The starting design was a nanobody directed at an alpha/beta hydrolase from Halomonadaceae.

Target sequence: MKLIFSHGKESGPYGRKIITLAQIALSKGLHVQSFDYSDLRSPEARAERLLKVLVGSPEPHLLVGSSMGAYVSLVASQSVTVSGLFLLAPAVGLPGYVMQEGFELSDVPTSLIHGWQDEVVPVSNVMAFAQQHRADLHLLDSDHRLTNAMPQIGRLFADWLEQRL

Starting nanobody: QVKLQESGGGLVQPGGSLRLSCASSVPISGLEGVGWYRQAPGKQRELVAGIINGEYLEYADSVKGRFTISRDDAKNTVFLQMNSLTTEDTAVYYCNALSAEENRLEYYWGQGTQVTVSS

A model of the two together, with the target as the first chain:
């Protein structure tokens, strides 16, 4: 089983959040990759890059994405079956993103992590998305970056991974 | 590729202190993470302390306030200062590094150093 990280719009593939979660995944014996999308501004172009990786790999995949990277993971998962989605501050319902609705997540274990004070992605967008897809939603006392909540997110991630293994 | 060598383990009385060192074969400033894990007999290996991106410190709850992780980039060395030791701290301590190699994230381990806390 392989785990792929997709970073957000302004971040990179080896930021604190990714490395923190990568350590947990590596400790559980997963193969971990984190792709650099900083050369691509378009979420749609980023999703196409991720899709090419997924179709080229025979292993089951877990996708972890932050903000724009969460959207990228969602879009790619519509074309290739994945084993799970763990999404941080997902960029859903935002202007400028092509796919606004029509996601199918019925058989994909999906966990959403969001901050109450997120000023980039409104909480109402994520709540509506979670309700529509019956996804697990964790609303934490945090903002868009989720930095102060990382210890709790790490525990949630470890438990979520156990259910996938 | 990355070779790690621990030192500083040994026998110490309860309440005592030890300082562990880990020498790296590559610049630790180029590693995504460095840290210390430990494994007691019959138990799983557990994180003790880590440094992420050279900045963010992480400690297991059981060692907070007693242990301090640090690094010296000029010497390519990571340290673990262990104070107020108890018999529960007896374990083999492993140095650990996280490297980004193209798009892959890889762990590297030292061979370990024994710490024994005993009267």
């Amino acid at each position: 089983m392989k785990l792929i990280f997709s970073h957000g719009k302004e971040s990179g593939p080896y930021g604190r959040k990714i490395i923190t979660l990568a350590q947990i995944a590596l400790s559980k014996g997963l193969h971990v990759q984190s792709f650099d999308y900083s050369d691509l501004r378009s979420p749609e172009a980023r999703a196409e890059r991720l899709l090419k990786v997924l179709v080229g790999s025979p292993e089951p995949h877990l996708l972890v994405g932050s903000s724009m990277g969460a959207y990228v993971s969602l879009v790619a998962s519509q074309s290739v079956t994945v084993s799970g989605l763990f999404l941080l501050a997902p960029a859903v319902g935002l202007p400028g993103y092509v796919m606004q609705e029509g996601f199918e997540l019925s058989d994909v274990p999906t966990s959403l992590i969001h901050g109450w004070q997120d000023e980039v992605v409104p909480v109402s967008n994520v709540m509506a998305f979670a309700q529509q897809h019956r996804a697990d939603l964790h609303l934490l006392d945090s903002d868009h970056r989720l930095t102060n909540a990382m210890p709790q997110i790490g525990r949630l991630f470890a438990d979520w991974l156990e259910q996938r293994l | 590729q990355v070779k790690l060598q621990e030192s500083g383990g040994g026998l110490v009385q309860p309440g005592g202190s030890l300082r562990l060192s880990c020498a790296s074969s590559v610049p630790i400033s180029g590693l995504e993470g460095v840290g210390w894990y430990r494994q007691a007999p019959g138990k799983q290996r557990e994180l003790v302390a880590g440094i992420i991106n050279g900045e963010y410190l992480e400690y297991a709850d059981s060692v907070k306030g007693r242990f301090t992780i640090s690094r010296d980039d000029a010497k390519n060395t990571v340290f673990l200062q262990m104070n107020s030791l108890t018999t529960e701290d007896t374990a083999v301590y492993y140095c650990n590094a996280l490297s980004a190699e193209e798009n892959r994230l890889e762990y590297y381990w030292g061979q370990g150093t024994q710490v024994t806390v005993s009267s």

Residues are numbered sequentially along each chain, without an antibody numbering scheme. All structures and changes in binding described here came from computation, not experiment.

The nanobody sat against the target helix bearing Arg16, Ile19, Thr20, Gln23 and Leu26. Its CDR1 and CDR2 covered the helix's beginning and the nearby loop residue Tyr14, while CDR3 formed backbone hydrogen bonds with Val32 and Ser34 of a target strand. This design was the first reference, the best so far against which a trial was compared.

## Trial 1: E32N

The first mutation replaced Glu32 in CDR1, which lay against the target's Tyr14 and Ile19. It was predicted to boost binding. Asn32 kept only the Ile19 contact, and the binder's Leu98 gained one with target Gln23. A shorter, uncharged side chain probably suited hydrophobic Ile19 better. E32N entered the reference.

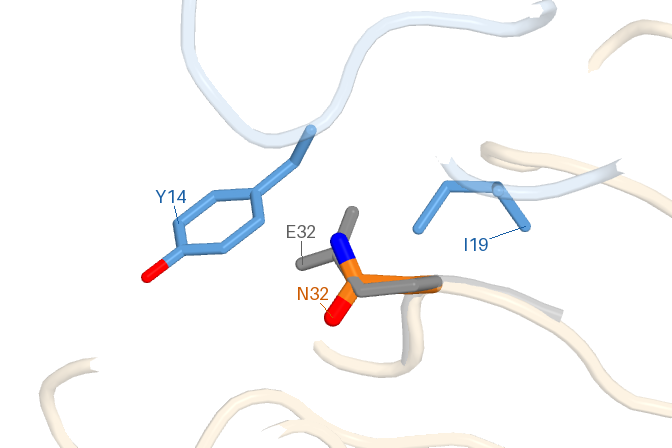
E32N beside target Tyr14 and Ile19, with the old side chain gray, the new one orange and target residues blue. The close-ups each come from a single predicted structure, whose polar contacts are dashed; the text counts only contacts that most of the models share.

## Trial 2: N103G

Asn103 in CDR3 touched target Phe35 and shared a backbone hydrogen bond with target Ser34. Glycine was predicted to be tolerated, without any gain, so the reference stayed. The Ser34 bond survived and the Phe35 contact vanished; the binder's Arg104 met target Gln33, while its Glu102 lost a backbone bond to Tyr14. The asparagine side chain seemed dispensable.

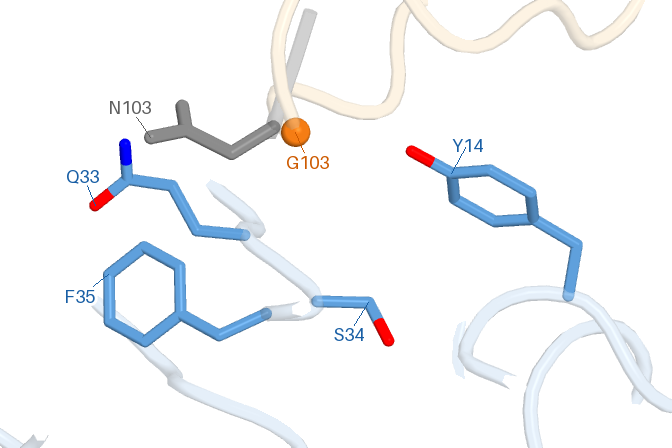
N103G with target Tyr14, Gln33, Ser34 and Phe35.

## Trial 3: I52E/E102V/Y107F

In CDR2, Ile52 rested on target Ile19. In CDR3, Glu102 bonded through its backbone to target Tyr14, and Tyr107 lay against Gln23 and Leu26, hydrogen-bonding to the Gln23 backbone. The variant was predicted to bind far worse, and no reliable complex emerged. A charge beside Ile19 or the missing tyrosine hydroxyl might have been responsible, but neither was tested alone.

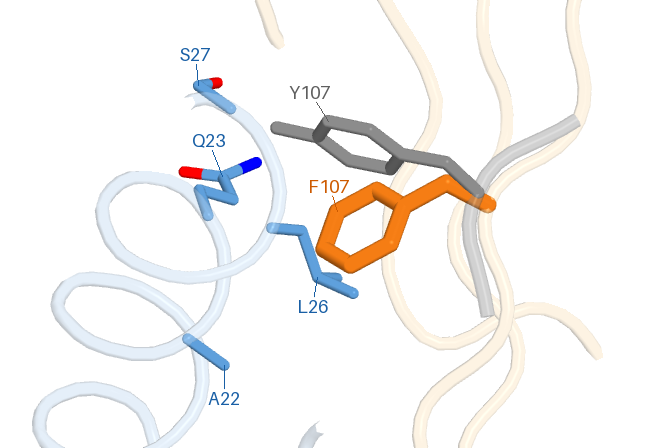
Y107F overlaid on the reference pose, with target Ala22, Gln23, Leu26 and Ser27.

## Trial 4: N32Q/L98Y/A100D

The binder's Asn32 touched target Ile19; in CDR3, Leu98 contacted Ile19, Gln23 and Leu26, and Ala100 contacted Tyr14. The predicted effect was strongly negative, leaving the binding mode uncertain. All three side chains grew, so crowding was plausible, though no single mutation could be blamed.

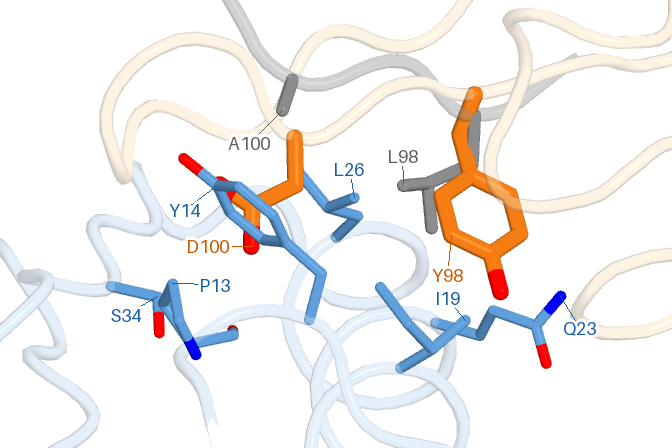
L98Y and A100D overlaid on the reference pose, near target Tyr14, Ile19, Gln23 and Leu26.

## Trial 5: E58R/R104W/L105Q

Glu58 in CDR2 grazed target Thr20 and Gln23, and Arg104 in CDR3 grazed target Val32 and Gln33. Its neighbor Leu105 nestled against Tyr14, Ile19 and Val32, with a backbone bond to Val32. Together the mutations were predicted to be severely damaging, and the nanobody found no dependable placement. A polar glutamine in that hydrophobic patch was one possible cause.

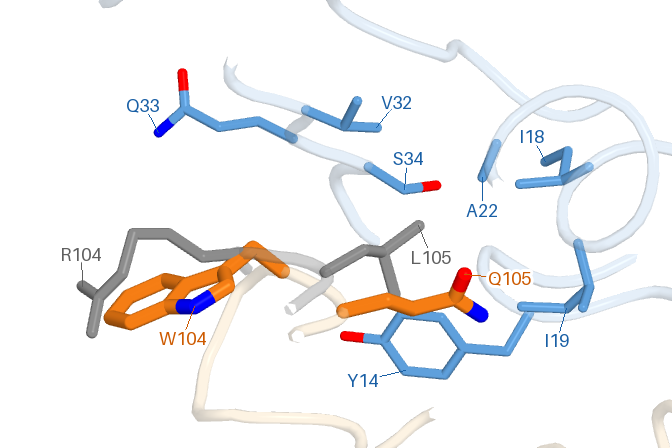
L105Q and R104W overlaid on the reference pose, near target Tyr14, Ile19, Val32 and Gln33.

## Trial 6: N103G/L105V/E106Q

These mutations lay along CDR3, where Asn103 met target Ser34 and Phe35, Leu105 met Tyr14, Ile19 and Val32, and Glu106 brushed Leu26. The variant was far inferior by the score. Val105 held target Val32 but reached neither Tyr14 nor Ile19, and Gln106 still only brushed Leu26. The binder's Gly103 replaced Glu102 in bonding to Tyr14, and Tyr107 bonded to target Ser27. Since N103G alone had been neutral, the shortened side chain at 105 was a likely contributor.

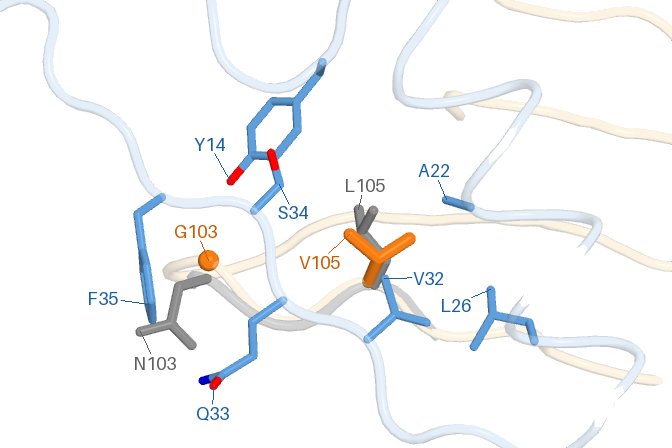
L105V and N103G near target Tyr14, Val32, Ser34 and Phe35.

## Trial 7: N103T

The binder's Asn103, adjoining target Ser34 and Phe35, became threonine. Predicted binding was essentially unchanged, and the reference stood. Thr103 kept both contacts and added a hydrogen bond to target Gln33. That bond may merely have replaced one with water.

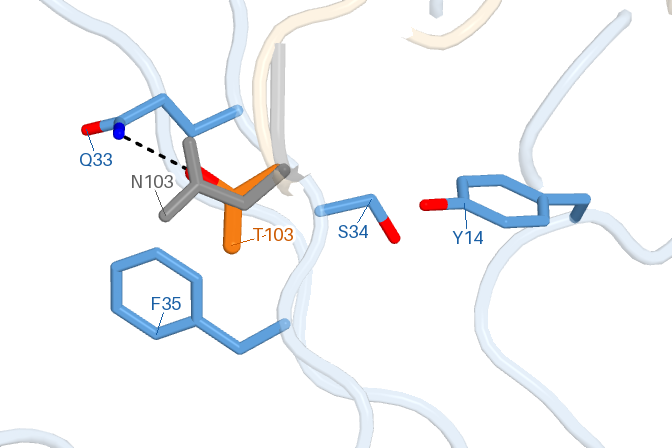
N103T with target Tyr14, Gln33, Ser34 and Phe35.

## Trial 8: E58N

The binder's Glu58, only lightly touching target Thr20 and Gln23, was changed to asparagine. The mutation was predicted to be neutral and was not kept. Asn58 made no lasting target contact, so there had apparently been little to lose.

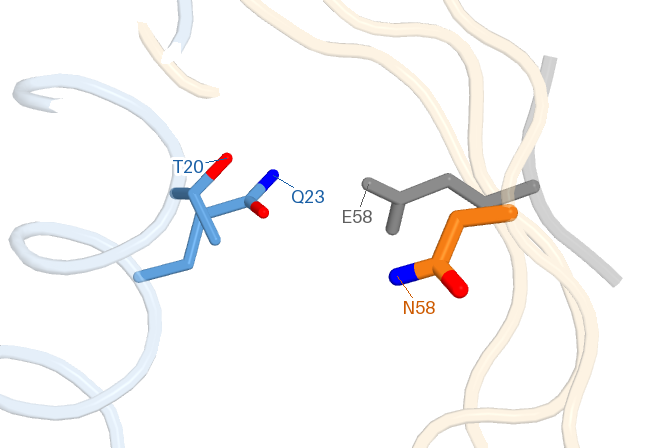
E58N with target Thr20 and Gln23.

## Trial 9: L98F

The binder's Leu98 faced the target helix at Ile19, Gln23 and Leu26. Phenylalanine there was predicted to diminish binding sharply, and no trustworthy pose was obtained. The rigid ring was probably too bulky, which would also fit the loss with tyrosine in trial 4.

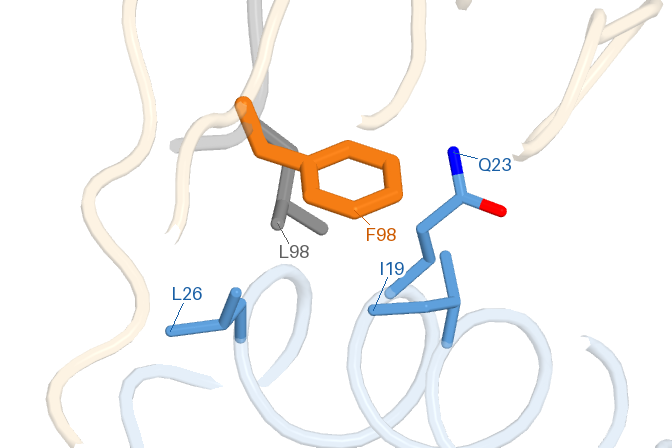
L98F with target Ile19, Gln23 and Leu26.

## Trial 10: E58Q

The binder's Glu58, at the fringe of target Thr20 and Gln23, now became glutamine. This was predicted to be advantageous. Gln58 formed a hydrogen bond with Gln23. Glutamine has the reach that asparagine lacks and, unlike glutamate, can donate a hydrogen bond, which likely explained the difference. E58Q joined E32N in the reference.

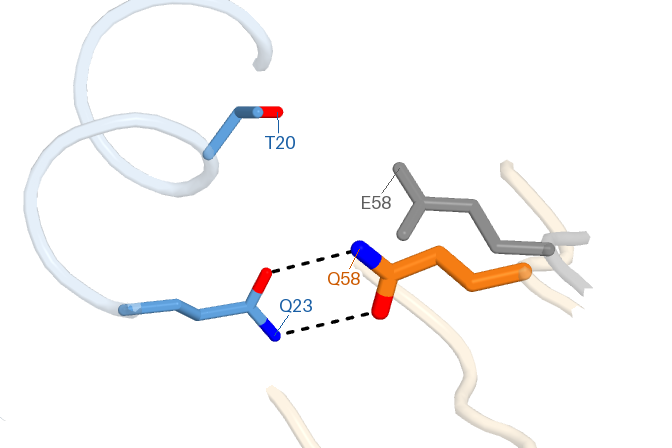
E58Q with target Thr20 and Gln23.

## Trial 11: N53Q/R104E/L105N

Asn53 in CDR2 bonded to the backbone of target Tyr14. The binder's Arg104 skimmed target Val32 and Gln33, while Leu105 sat against Tyr14, Ile19 and Val32. The combination was predicted to bind much worse and gave no convincing complex. As in trial 5, position 105 had turned polar, though the other mutations could also have mattered.

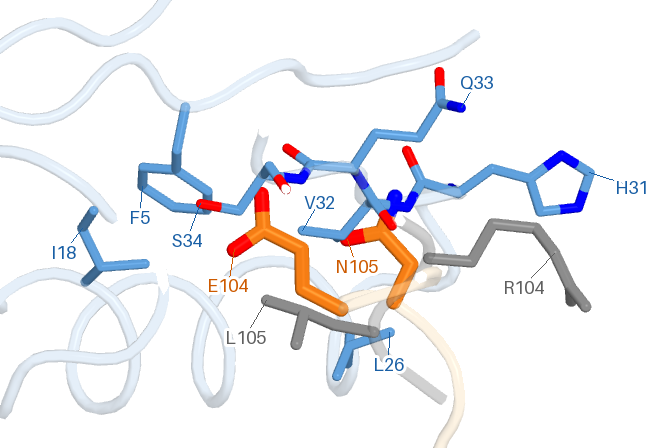
L105N and R104E overlaid on the reference pose, near target Leu26, Val32, Gln33 and Ser34.

## Trial 12: N32H/Y56L/Q58E

The binder's Asn32 contacted target Ile19, Tyr56 in CDR2 leaned on Arg16, and Gln58 bonded to Gln23. The predicted effect was negative. His32 touched both Tyr14 and Ile19, and Leu56 stayed on Arg16, but Glu58 lost the Gln23 bond. Undoing trial 10 probably accounted for at least part of the decline.

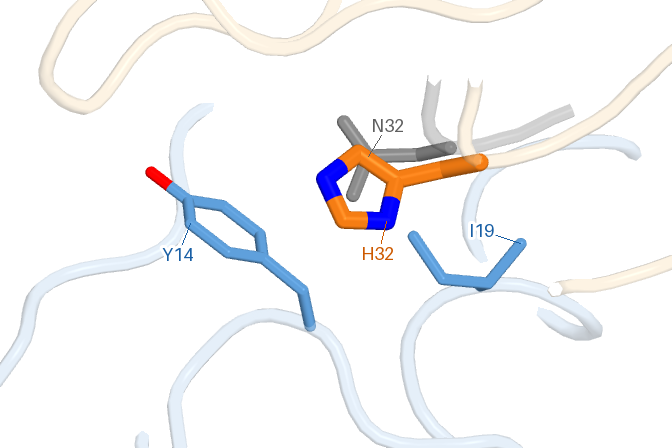
N32H with target Tyr14 and Ile19.

## Trial 13: L98I/A100G/N103G

Within CDR3, Leu98 touched target Ile19, Gln23 and Leu26, Ala100 touched Tyr14, and Asn103 met Ser34 and Phe35. The variant was superior by the score, and all three mutations entered the reference.

The nanobody shifted on the target. Ile98 contacted Ala22, Gln23 and Leu26, Gly100 scarcely reached Tyr14, and the Gly103 backbone bonded to Tyr14 instead of Ser34. The binder's Leu105 let go of target Val32, and Tyr107 lost its bond to Gln23. In exchange, the backbone of binder Val34 and framework Tyr37 both bonded to Gln23, and Tyr37 also met Leu26. A more flexible CDR3 may have allowed this new seating, although the trial could not apportion credit.

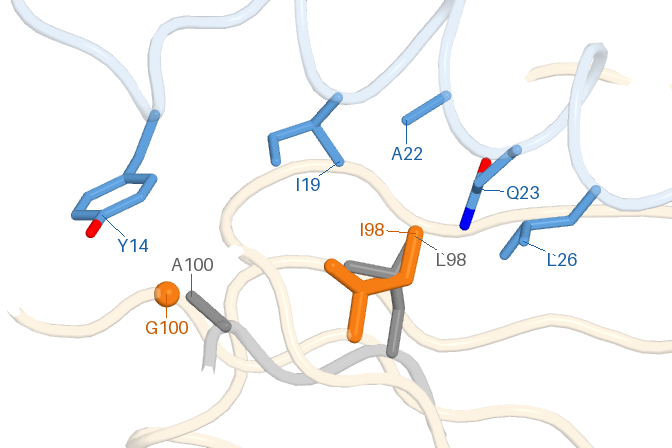
L98I and A100G with target Tyr14, Ile19, Ala22, Gln23 and Leu26.

## Trial 14: E101W

Glu101 in CDR3 bonded to target Tyr14 through its backbone. Tryptophan was predicted to make little difference and was not adopted. The bond persisted, and framework Leu47 gained a contact with target Ile24. A backbone interaction presumably depended little on the side chain.

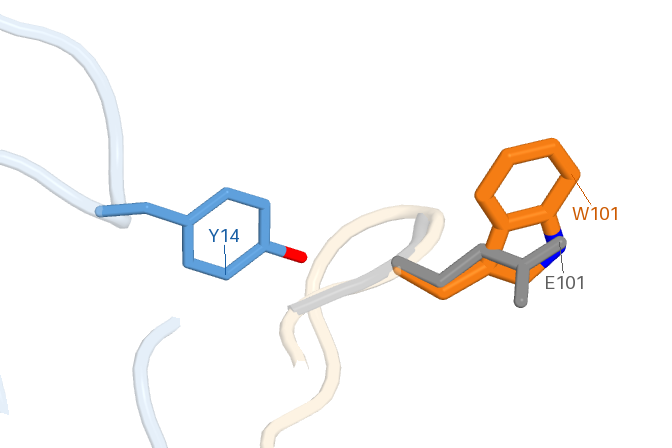
E101W with target Tyr14.

## Trial 15: G100A

The binder's Gly100, in faint contact with target Tyr14, was returned to alanine. This variant was predicted to bind worse. Ala100 pressed on Tyr14 and the pose shifted, restoring the older backbone bonds to target Val32 and Ser34 while binder Val34 and Tyr37 lost their hold on the helix. One methyl group evidently disfavored the newer seating, supporting a role for Gly100 in trial 13.

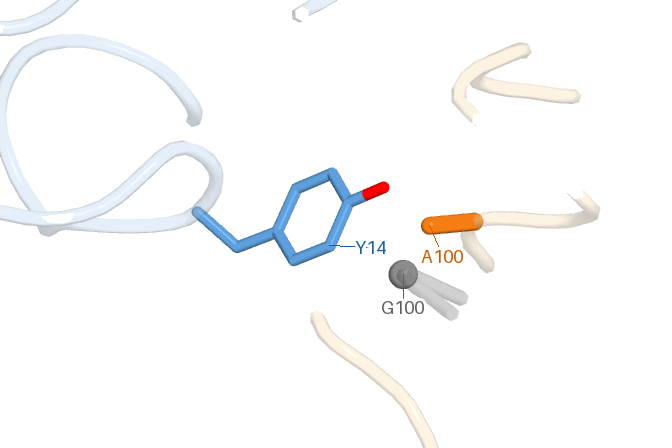
G100A with target Tyr14.

## Trial 16: L105V

The binder's Leu105, now lying against target Tyr14 and Ser34, was shortened to valine. The mutation was predicted to be damaging. Val105 kept Tyr14 and engaged target Val32, and several older contacts returned, but the bonds from binder Val34 and Tyr37 to Gln23 disappeared again. The shorter, β-branched side chain seemed to favor the earlier strand pairing at the expense of the helix contacts.

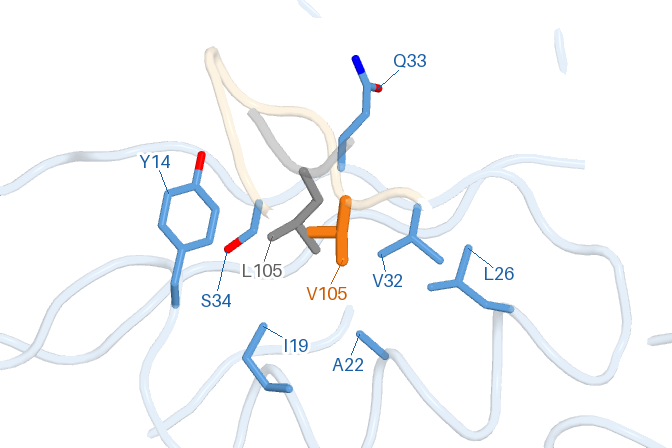
L105V near target Tyr14, Ile19, Val32 and Ser34.

## What the target wants from a binder

The best design came from trial 13 and carried E32N/E58Q/L98I/A100G/N103G. It was predicted to bind far better than the start, with a confidently modelled interface.

Final nanobody: QVKLQESGGGLVQPGGSLRLSCASSVPISGLNGVGWYRQAPGKQRELVAGIINGEYLQYADSVKGRFTISRDDAKNTVFLQMNSLTTEDTAVYYCNAISGEEGRLEYYWGQGTQVTVSS

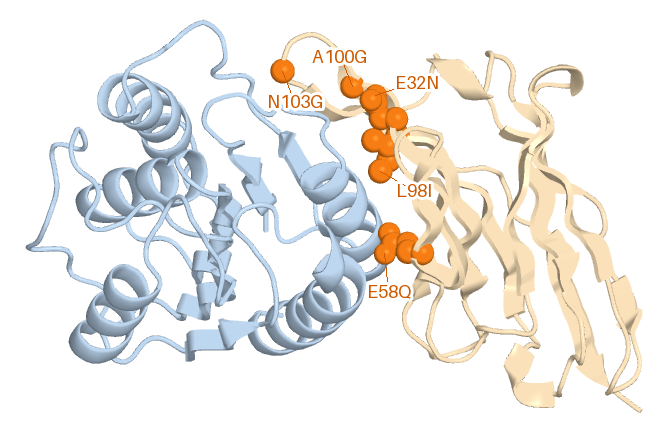
The whole final complex, with the target pale blue, the nanobody pale orange and side chains that differ from the start as orange spheres.

The predictions favored surrounding target Gln23 with hydrogen-bond partners: the binder's Gln58, Tyr37 and the backbones of Val34 and Ile51. Around them, Ile52 covered target Arg16, Ile19 and Thr20, while Ile98, Tyr37 and Tyr107 covered Leu26. Target Tyr14 was held by Asn53, Leu105 and the backbone of binder residues 101 to 104. At the edge, framework Asp61 formed a salt bridge with target Arg155, though neither was tested by mutation.

The preferred binder side chains were a small neutral amide at 32, the longer amide glutamine at 58, an aliphatic group at 98, glycine at 100 and leucine at 105. Positions 101 and 103 accepted the alternatives tried singly. The predictions argued against glutamate at 32 or 58, aromatic rings at 98, even a methyl group at 100 in the final pose, and valine at 105. Polar residues at 105 also looked unfavorable, although they were only tried alongside other mutations.